Designing a minibinder against prefoldin subunit 1

The target was prefoldin subunit 1, with the sequence: MAAPVDLELKKAFTELQAKVIDTQQKVKLADIQIEQLSKTKKHAHLTDTEIMMLVDETRMYEGVGRMFILQSKGVIHNQLLEKQRIAEEKIKELEQKKSYLERSVKEAEDNIREMLMARRAQ

The starting binder had the sequence: GDDDDEELIRRRARKAFPEYRRLRGDDDVDDDDDAAMLDSFIARALDVYRSAGGSSARRRRAAAIFMRAAIDANNLQ

Predicted complex (target, then binder):
Amino acid sequence: MAAPVDLELKKAFTELQAKVIDTQQKVKLADIQIEQLSKTKKHAHLTDTEIMMLVDETRMYEGVGRMFILQSKGVIHNQLLEKQRIAEEKIKELEQKKSYLERSVKEAEDNIREMLMARRAQ
Amino acid sequence: GDDDDEELIRRRARKAFPEYRRLRGDDDVDDDDDAAMLDSFIARALDVYRSAGGSSARRRRAAAIFMRAAIDANNLQ
Repeated sequence: MAAPVDLELKKAFTELQAKVIDTQQKVKLADIQIEQLSKTKKHAHLTDTEIMMLVDETRMYEGVGRMFILQSKGVIHNQLLEKQRIAEEKIKELEQKKSYLERSVKEAEDNIREMLMARRAQ
Repeated sequence: GDDDDEELIRRRARKAFPEYRRLRGDDDVDDDDDAAMLDSFIARALDVYRSAGGSSARRRRAAAIFMRAAIDANNLQ
């Protein structure tokens, strides 16, 4: 009576369970990456604030390859602003990835609901 | 004194260097390159301290800011 449809429904549920687990893992990783990026952004902002308080005669350096080169406060300020902007962009991308993953799970759930409704219509 | 400050800065630079080194990546770096990079990192921190002018506290702060900026500029690379 239900064996062929039960197997198909069972496969769909098994695939959904795997998808939910996979999604949970990816969301957890994204959250870890967002936290790391948020800390990086905060540290760059604090450092930039502190650099701008230094006396203008202060020599500063930028790491280039394995060396350091003399660099002005203004250039380092702009570099730190750019790092903050990049971190913000990456955070937005990760939040969009989380939203996509949530929708993907909902679509799989809706597919199983449609399979169940098709059974009931017969 | 200045000698005490410079020893403090060397100690702080040695503590901060592992994070800076990690962010630079490991492309073809051996033990000699690490030692040279550490020496350069210490030398630049001390030069910032020596060149900053003003009080001992302000000069120590300038060296600390250099080390943090070096790390922050390499984050996200």

All structures and outcomes described here were predicted by computation, and none was measured in a laboratory.

Trial 1 changed the binder's serine 40 to lysine and alanine 69 to glutamate, which greatly weakened predicted binding. In the starting design, the first parent, Ser40 had grazed target Phe68, and Ala69 had lain lightly against target Thr47, Ile51 and Ile76. The variant could not be placed reliably on the target, perhaps because long, charged side chains suited these largely nonpolar surroundings poorly.

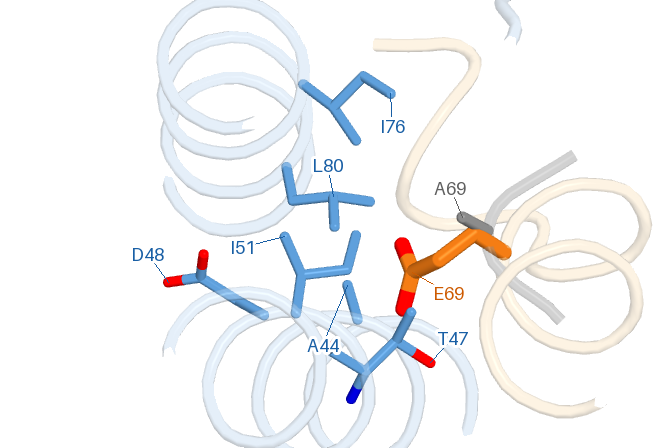
Alanine 69 to glutamate, laid onto the parent's pose, with the old side chain gray, the new one orange and target residues including Thr47, Ile51 and Ile76 blue. In every panel, a dashed line is a polar contact in that particular model; the discussion ignores those that don't recur across predictions.

Given serine 40 to tryptophan, arginine 61 to asparagine, phenylalanine 66 to histidine and alanine 73 to glutamate in trial 2, the binder was expected to bind far worse. The parent's Arg61 had formed a salt bridge with target Glu50, while its Phe66 had packed against target Tyr61 and Phe68. Disturbing either contact could have been costly, but no dependable complex emerged, and the four effects could not be separated.

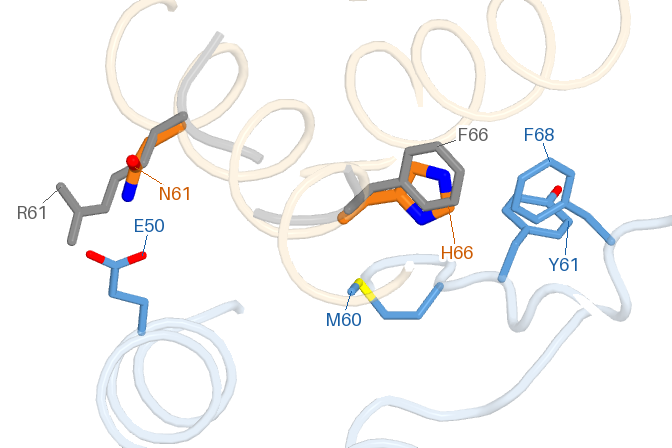
Phenylalanine 66 to histidine and arginine 61 to asparagine, with target Glu50, Met60, Tyr61 and Phe68.

What tyrosine 20 to leucine and alanine 52 to histidine produced in trial 3 was much weaker predicted binding. Tyr20, on the binder's first helix, had rested on target Phe68, and Ala52, on its second, had just reached target Thr58. The variant's position was uncertain, leaving both the loss of an aromatic partner and crowding by histidine as possible causes.

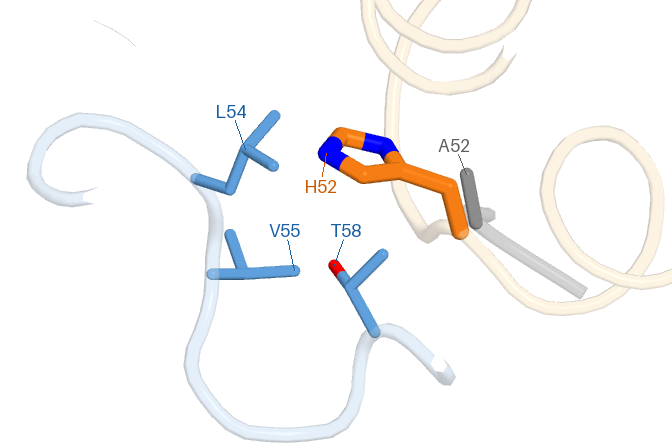
Alanine 52 to histidine, with target Leu54, Val55 and Thr58.

For trial 4, alanine 52 to asparagine with alanine 70 to tyrosine, the prediction was far worse than for the parent. The two alanines had made only glancing contact with target Thr58 and Phe68, respectively. No convincing bound arrangement was found, suggesting that a light contact need not mean room for a larger side chain.

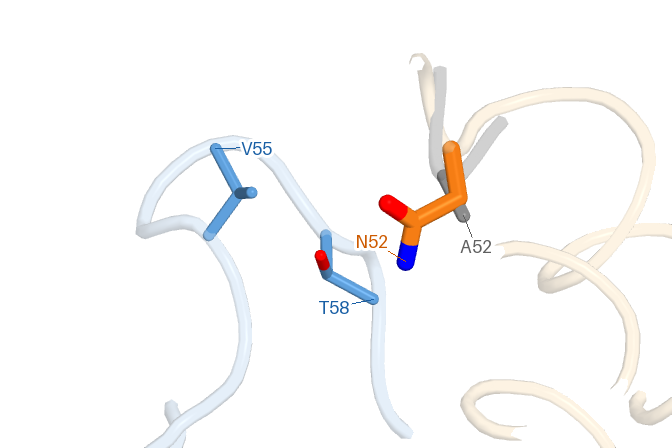
Alanine 52 to asparagine, laid onto the parent's pose, with target Val55 and Thr58.

Trial 5 assessed arginine 24 to glutamine, alanine 43 to glutamate, alanine 52 to serine and alanine 73 to phenylalanine, and the computed verdict was detrimental. The parent's Arg24 had hydrogen-bonded to the backbone of target Gly65, and its Ala73 backbone to target Lys83. Its Ala52 had brushed the target, and its Ala43 had no steady partner. Without a trustworthy model of the new complex, the cause remained open.

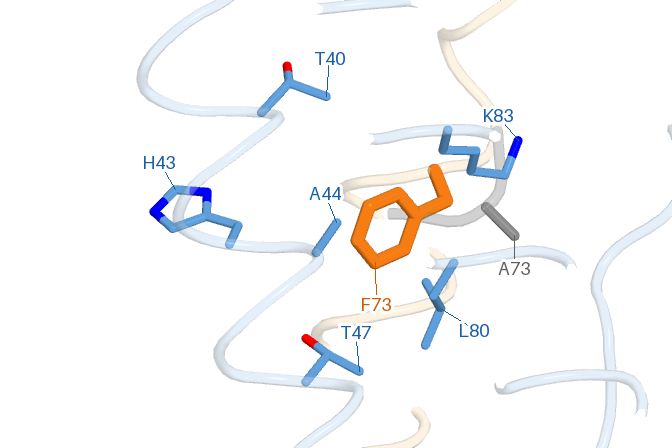
Alanine 73 to phenylalanine, with target residues including Thr47, Leu80 and Lys83.

In trial 6 the binder was modified through arginine 24 to methionine and glutamine 77 to tyrosine, and its predicted affinity held roughly steady. Binder Met24 still lay against target Gly65 but lacked the hydrogen bond, and binder Tyr77 gave up a faint contact with target Lys83. A salt bridge from binder Arg68 to target Glu50 also disappeared. None of these interactions seemed essential, and the parent was retained.

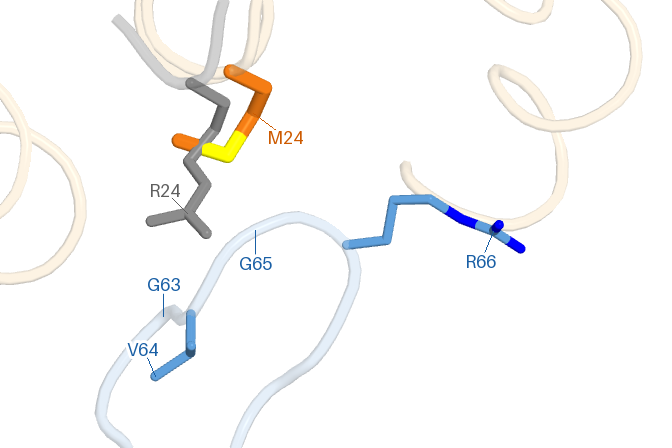
Arginine 24 to methionine, with target Gly63, Val64, Gly65 and Arg66.

Trial 7 changed aspartate 33 to glutamate and asparagine 74 to alanine, which strengthened predicted binding. Glu33, on the binder's second helix, kept the salt bridge to target Arg66 and also packed against it, plausibly helped by its extra methylene group. Binder position 74 had no lasting target contact before or after. Elsewhere, binder Ala73 gained packing against target Lys83, while binder Arg24 lost its packing against target Gly65. Neither swap was tested alone, and both passed into the new parent.

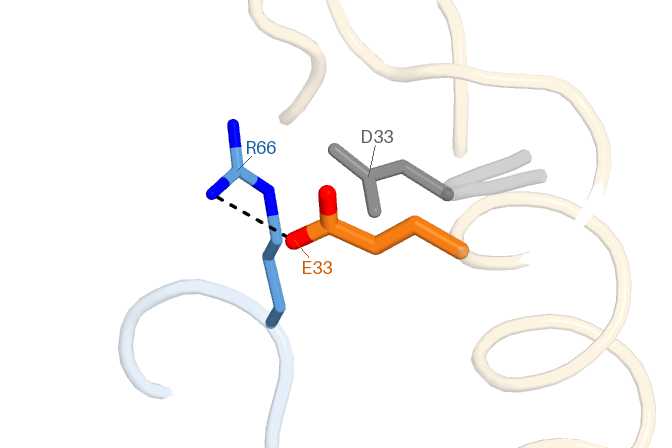
Aspartate 33 to glutamate, with target Arg66.

With serine 40 to phenylalanine and aspartate 72 to asparagine in trial 8, the binder was predicted to bind much less well. Asp72, on its third helix, had lain against target His43 and Ala44 and hydrogen-bonded to target Thr47. The variant had no well-defined placement. Removing the charge may have mattered, although this was also the third time that a large residue at binder position 40 had accompanied a steep decline.

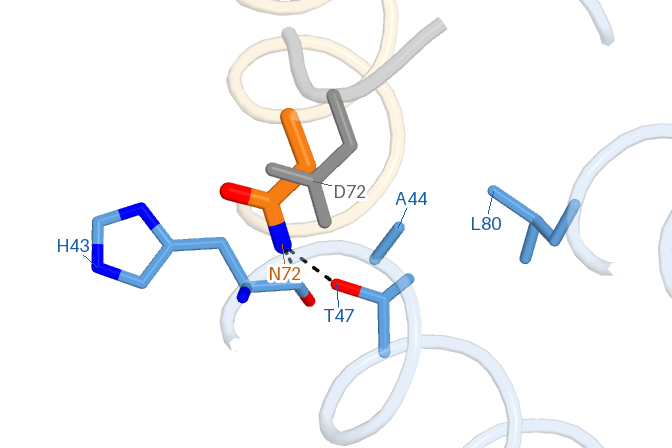
Aspartate 72 to asparagine, with target His43, Ala44, Thr47 and Leu80.

The result of valine 29 to threonine and alanine 52 to glycine in trial 9 was far weaker modelled binding. The binder's loop residue Val29 had only skimmed target Arg66, as its Ala52 had target Thr58, so the contacts did not explain why a reliable complex was lost. Alanine favors helices more than glycine, serine, asparagine or histidine does, and may have been supporting the binder's own fold at position 52.

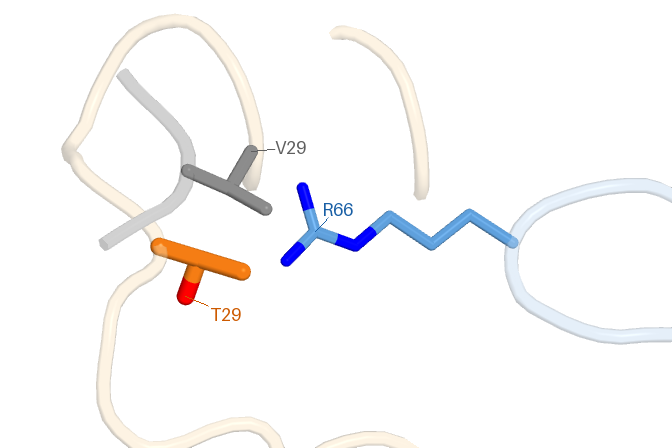
Valine 29 to threonine, with target Arg66.

For trial 10, valine 48 to threonine with alanine 73 to leucine, the prediction was better binding. Binder Val48 had packed against target Met60 and Tyr61. Threonine, similar in shape but bearing a hydroxyl, instead hydrogen-bonded to the backbone of target Arg59, and binder Ser51 gained a bond to that backbone too. Where binder Ala73 had met target Lys83, leucine lay against target Gln79 and Leu80. Either the polar bonds or the new hydrophobic packing could have helped, and both swaps were carried forward.

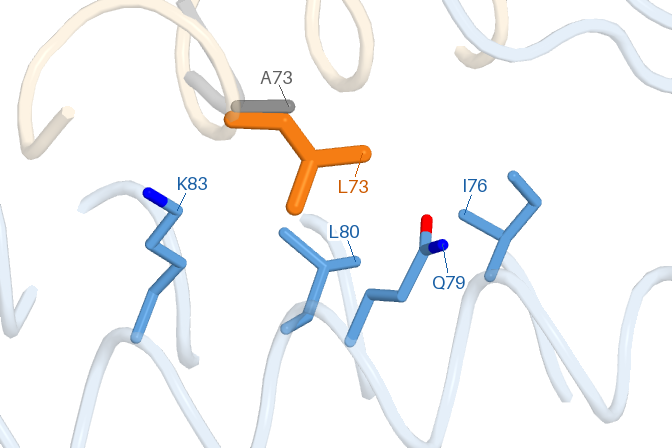
Alanine 73 to leucine, with target Ile76, Gln79, Leu80 and Lys83.

Trial 11 tested threonine 48 to isoleucine and leucine 73 to glutamate, and the computed verdict was strongly detrimental. Isoleucine lacked the hydroxyl for bonding to the backbone of target Arg59, and glutamate would have brought a charge beside the nonpolar target Leu80. These explanations were only inferences from the parent, since the variant's bound position could not be established.

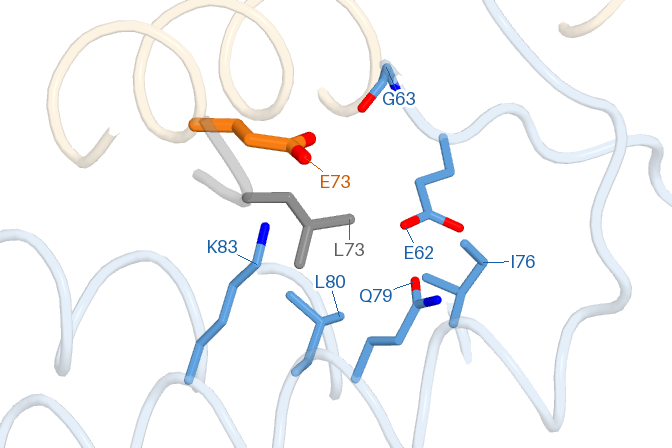
Leucine 73 to glutamate, with target residues including Ile76, Gln79, Leu80 and Lys83.

In trial 12 the binder was altered through valine 29 to isoleucine, glutamate 33 to alanine, arginine 44 to alanine and leucine 76 to proline, and its predicted affinity rose. Binder Ile29 had no stable target contact, and binder Ala33 packed against target Arg66 in place of the salt bridge. Like the arginine before it, binder Ala44 lay against target Tyr61 and Phe68. In the binder's tail, Pro76 only grazed target Lys83 and Lys90, whereas leucine had rested on target Thr40 and Lys83.

The clearest gains were at unchanged residues. Binder Ser40 hydrogen-bonded to the backbone of target Phe68, binder Ala70 packed against that same residue, and the backbone of binder Asn75 bonded to target Lys83. In exchange, the binder's Arg24 lost a bond to the backbone of target Gly63, and its Asp72 and Asn75 lost packing against target Ala44 and Thr40, respectively. Smaller side chains may have let the binder settle more favorably, though no single swap could be credited. All four entered the parent.

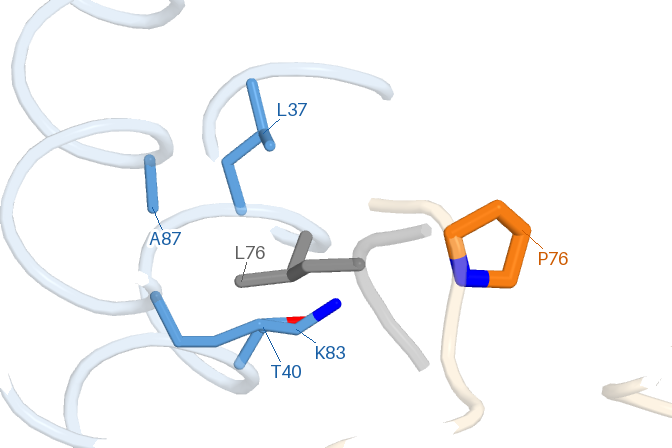
Leucine 76 to proline, with target Leu37, Thr40, Lys83 and Ala87.

Trial 13 changed arginine 24 to tyrosine, methionine 37 to glutamate, phenylalanine 66 to leucine and leucine 73 to phenylalanine, which sharply weakened predicted binding. Target Arg66 gained packing from binder Tyr24 and a salt bridge from binder Glu37, but lost binder Ala33. Binder Leu66 met target Met60 and Tyr61 without covering Phe68, binder Phe73 traded target Gln79 for Lys83, and binder Gln77 left target Leu37. The new contacts apparently did not compensate for the disturbed packing.

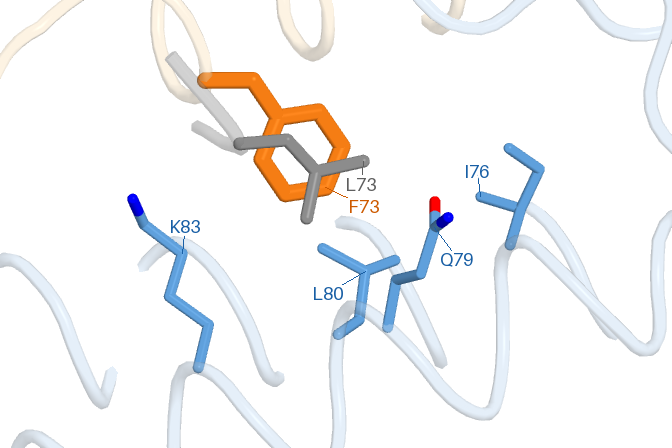
Leucine 73 to phenylalanine, with target Ile76, Gln79, Leu80 and Lys83.

Given alanine 69 to serine and glutamine 77 to glutamate in trial 14, the binder was expected to bind about as well as the parent. Binder Ser69 remained small and touched the target only lightly. Binder Glu77 exchanged packing against target Leu37 and a backbone hydrogen bond to target Lys83 for packing and a salt bridge with target Lys90. The trade appeared even, and neither swap was kept.

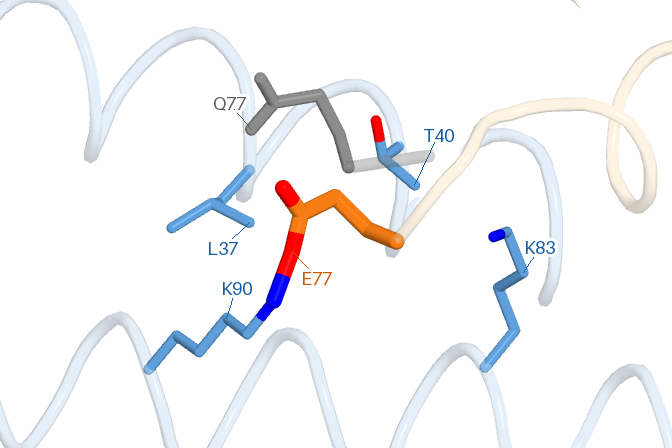
Glutamine 77 to glutamate, with target Leu37, Thr40, Lys83 and Lys90.

What phenylalanine 41 to isoleucine and alanine 62 to methionine yielded in trial 15 was much weaker computed binding. The parent's Phe41 had pressed against target Phe68, and its Ala62 had just reached target Leu54. No credible complex was obtained, possibly because isoleucine could not replace the flat ring or because methionine needed too much space.

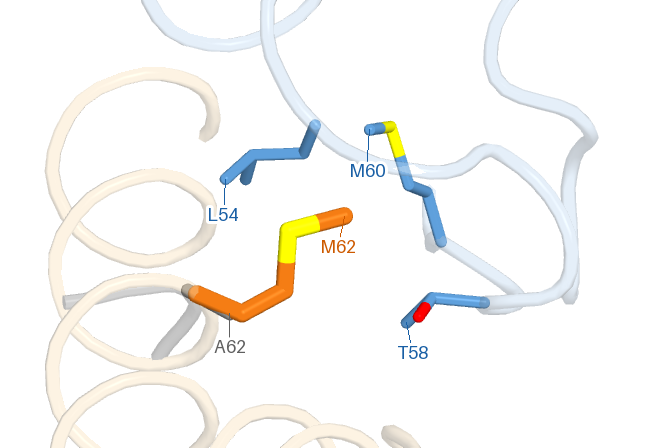
Alanine 62 to methionine, with target Leu54, Thr58 and Met60.

For trial 16, aspartate 47 to asparagine with alanine 62 to phenylalanine, the prediction was far worse binding. Binder Asn47 preserved the packing and hydrogen bond with target Tyr61 but, being neutral, lost the salt bridge to target Arg59. The binder's Thr48 and Ser51 also lost their bonds to that arginine's backbone. Although binder Phe62 gained packing against target Leu54, Thr58 and Met60, the broken polar network probably mattered more, and either swap could have disrupted it.

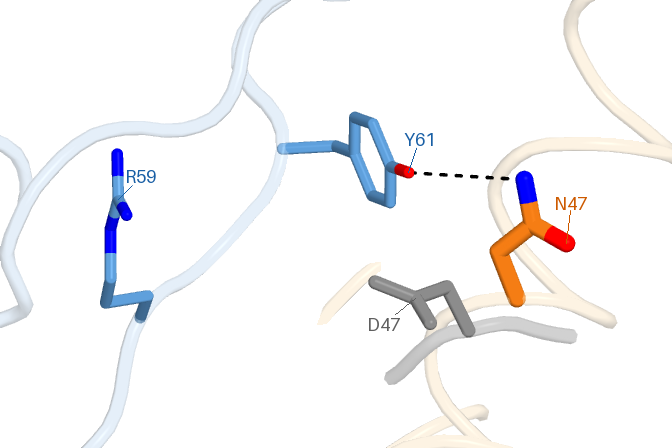
Aspartate 47 to asparagine, with target Arg59 and Tyr61.

Trial 17 examined isoleucine 29 to leucine and asparagine 75 to lysine, and the computed effect was inconsequential. Binder Leu29 reached target Arg66, while binder Lys75 replaced a hydrogen bond to target Thr40 with packing there and a bond to target His43. The binder's Leu73 backbone bonded to target Lys83, and its Gln77 shifted its packing from target Leu37 to Lys83 and Ile86. These mostly loop-borne contacts seemed to add little, and the parent stayed unchanged.

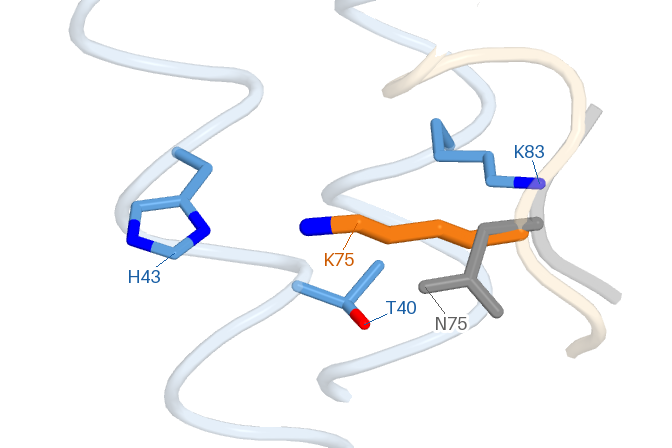
Asparagine 75 to lysine, with target Thr40, His43 and Lys83.

In trial 18 the binder was modified through phenylalanine 41 to tryptophan, arginine 58 to phenylalanine, alanine 62 to isoleucine and alanine 69 to asparagine, and its predicted affinity fell steeply. Binder Trp41 still met target Phe68, and binder position 58 remained marginal. Binder Ile62 now packed against target Leu54, and binder Asn69 against target Thr47 and Ile51. However, the binder's Ile65, Ala70 and Asp72 lost packing against target Leu54, Phe68 and His43, respectively, suggesting that added bulk had displaced the third helix.

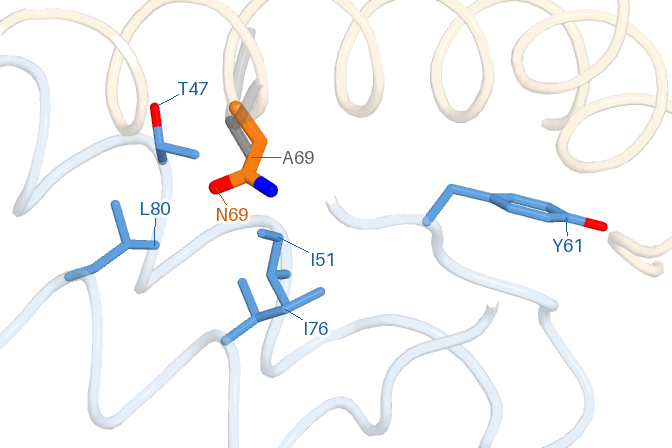
Alanine 69 to asparagine, with target residues including Thr47, Ile51 and Ile76.

Trial 19 changed arginine 68 to alanine and alanine 70 to serine, which left predicted binding essentially as it was. Packing of binder position 68 against target Thr47, and of binder position 70 against target Phe68, dwindled to light contact. Neither interaction appeared decisive, and the swaps were not adopted.

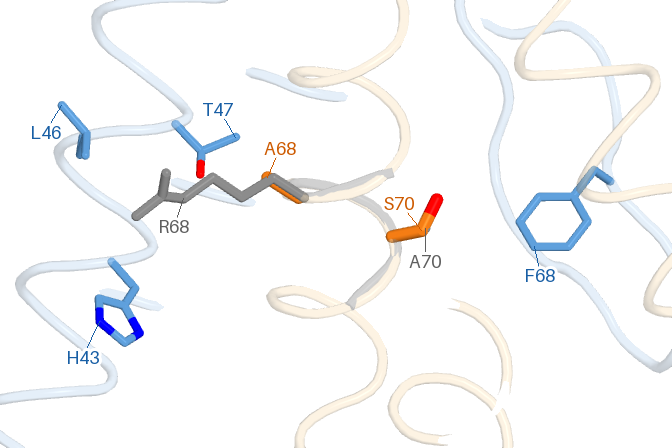
Arginine 68 to alanine and alanine 70 to serine, with target His43, Leu46, Thr47 and Phe68.

The best design was therefore that of trial 12, which had a confidently modelled interface and was predicted to bind far better than the start. It carried the new residues Ile29, Ala33, Ala44, Thr48, Leu73, Ala74 and Pro76 in the sequence: GDDDDEELIRRRARKAFPEYRRLRGDDDIDDDADAAMLDSFIAAALDTYRSAGGSSARRRRAAAIFMRAAIDLANPQ

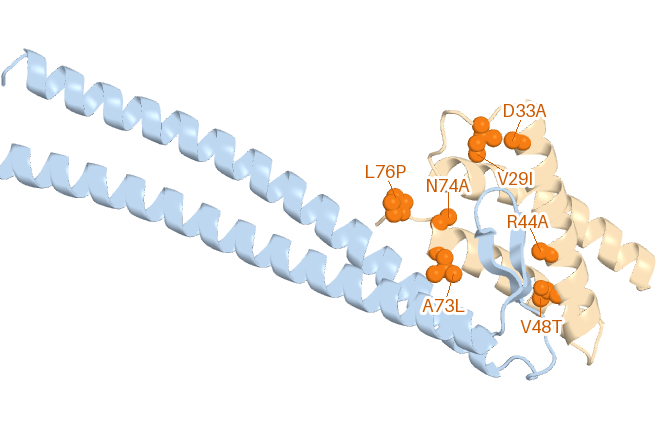
The final complex, with the target pale blue, the binder pale orange and the side chains that differ from the start as orange spheres.

The predictions favored a binder that surrounded target Tyr61 and Phe68 with aromatic and small nonpolar side chains, supplied by its Tyr20, Phe41, Phe66 and Ala44. Beside this cluster, they favored an acid at binder position 47 and hydroxyls at 48 and 51, holding the side chain and backbone of target Arg59. Along the target's helices, the preferred design placed aliphatic Ile65 against target Ile51 and Leu54 and Leu73 against target Leu80, while its Arg61 paired with target Glu50 and its Asp72 bonded to target Thr47.

The predictions also favored keeping binder positions 40, 62, 69 and 70 small and position 52 as alanine. Designs fared worse when they added bulk at these sites, removed the cluster's aromatic residues, broke the bonds to target Arg59 or put glutamate or phenylalanine at binder position 73. Because every trial combined swaps, each of these preferences remained an inference, but together they favored close fit over extra contacts from larger side chains.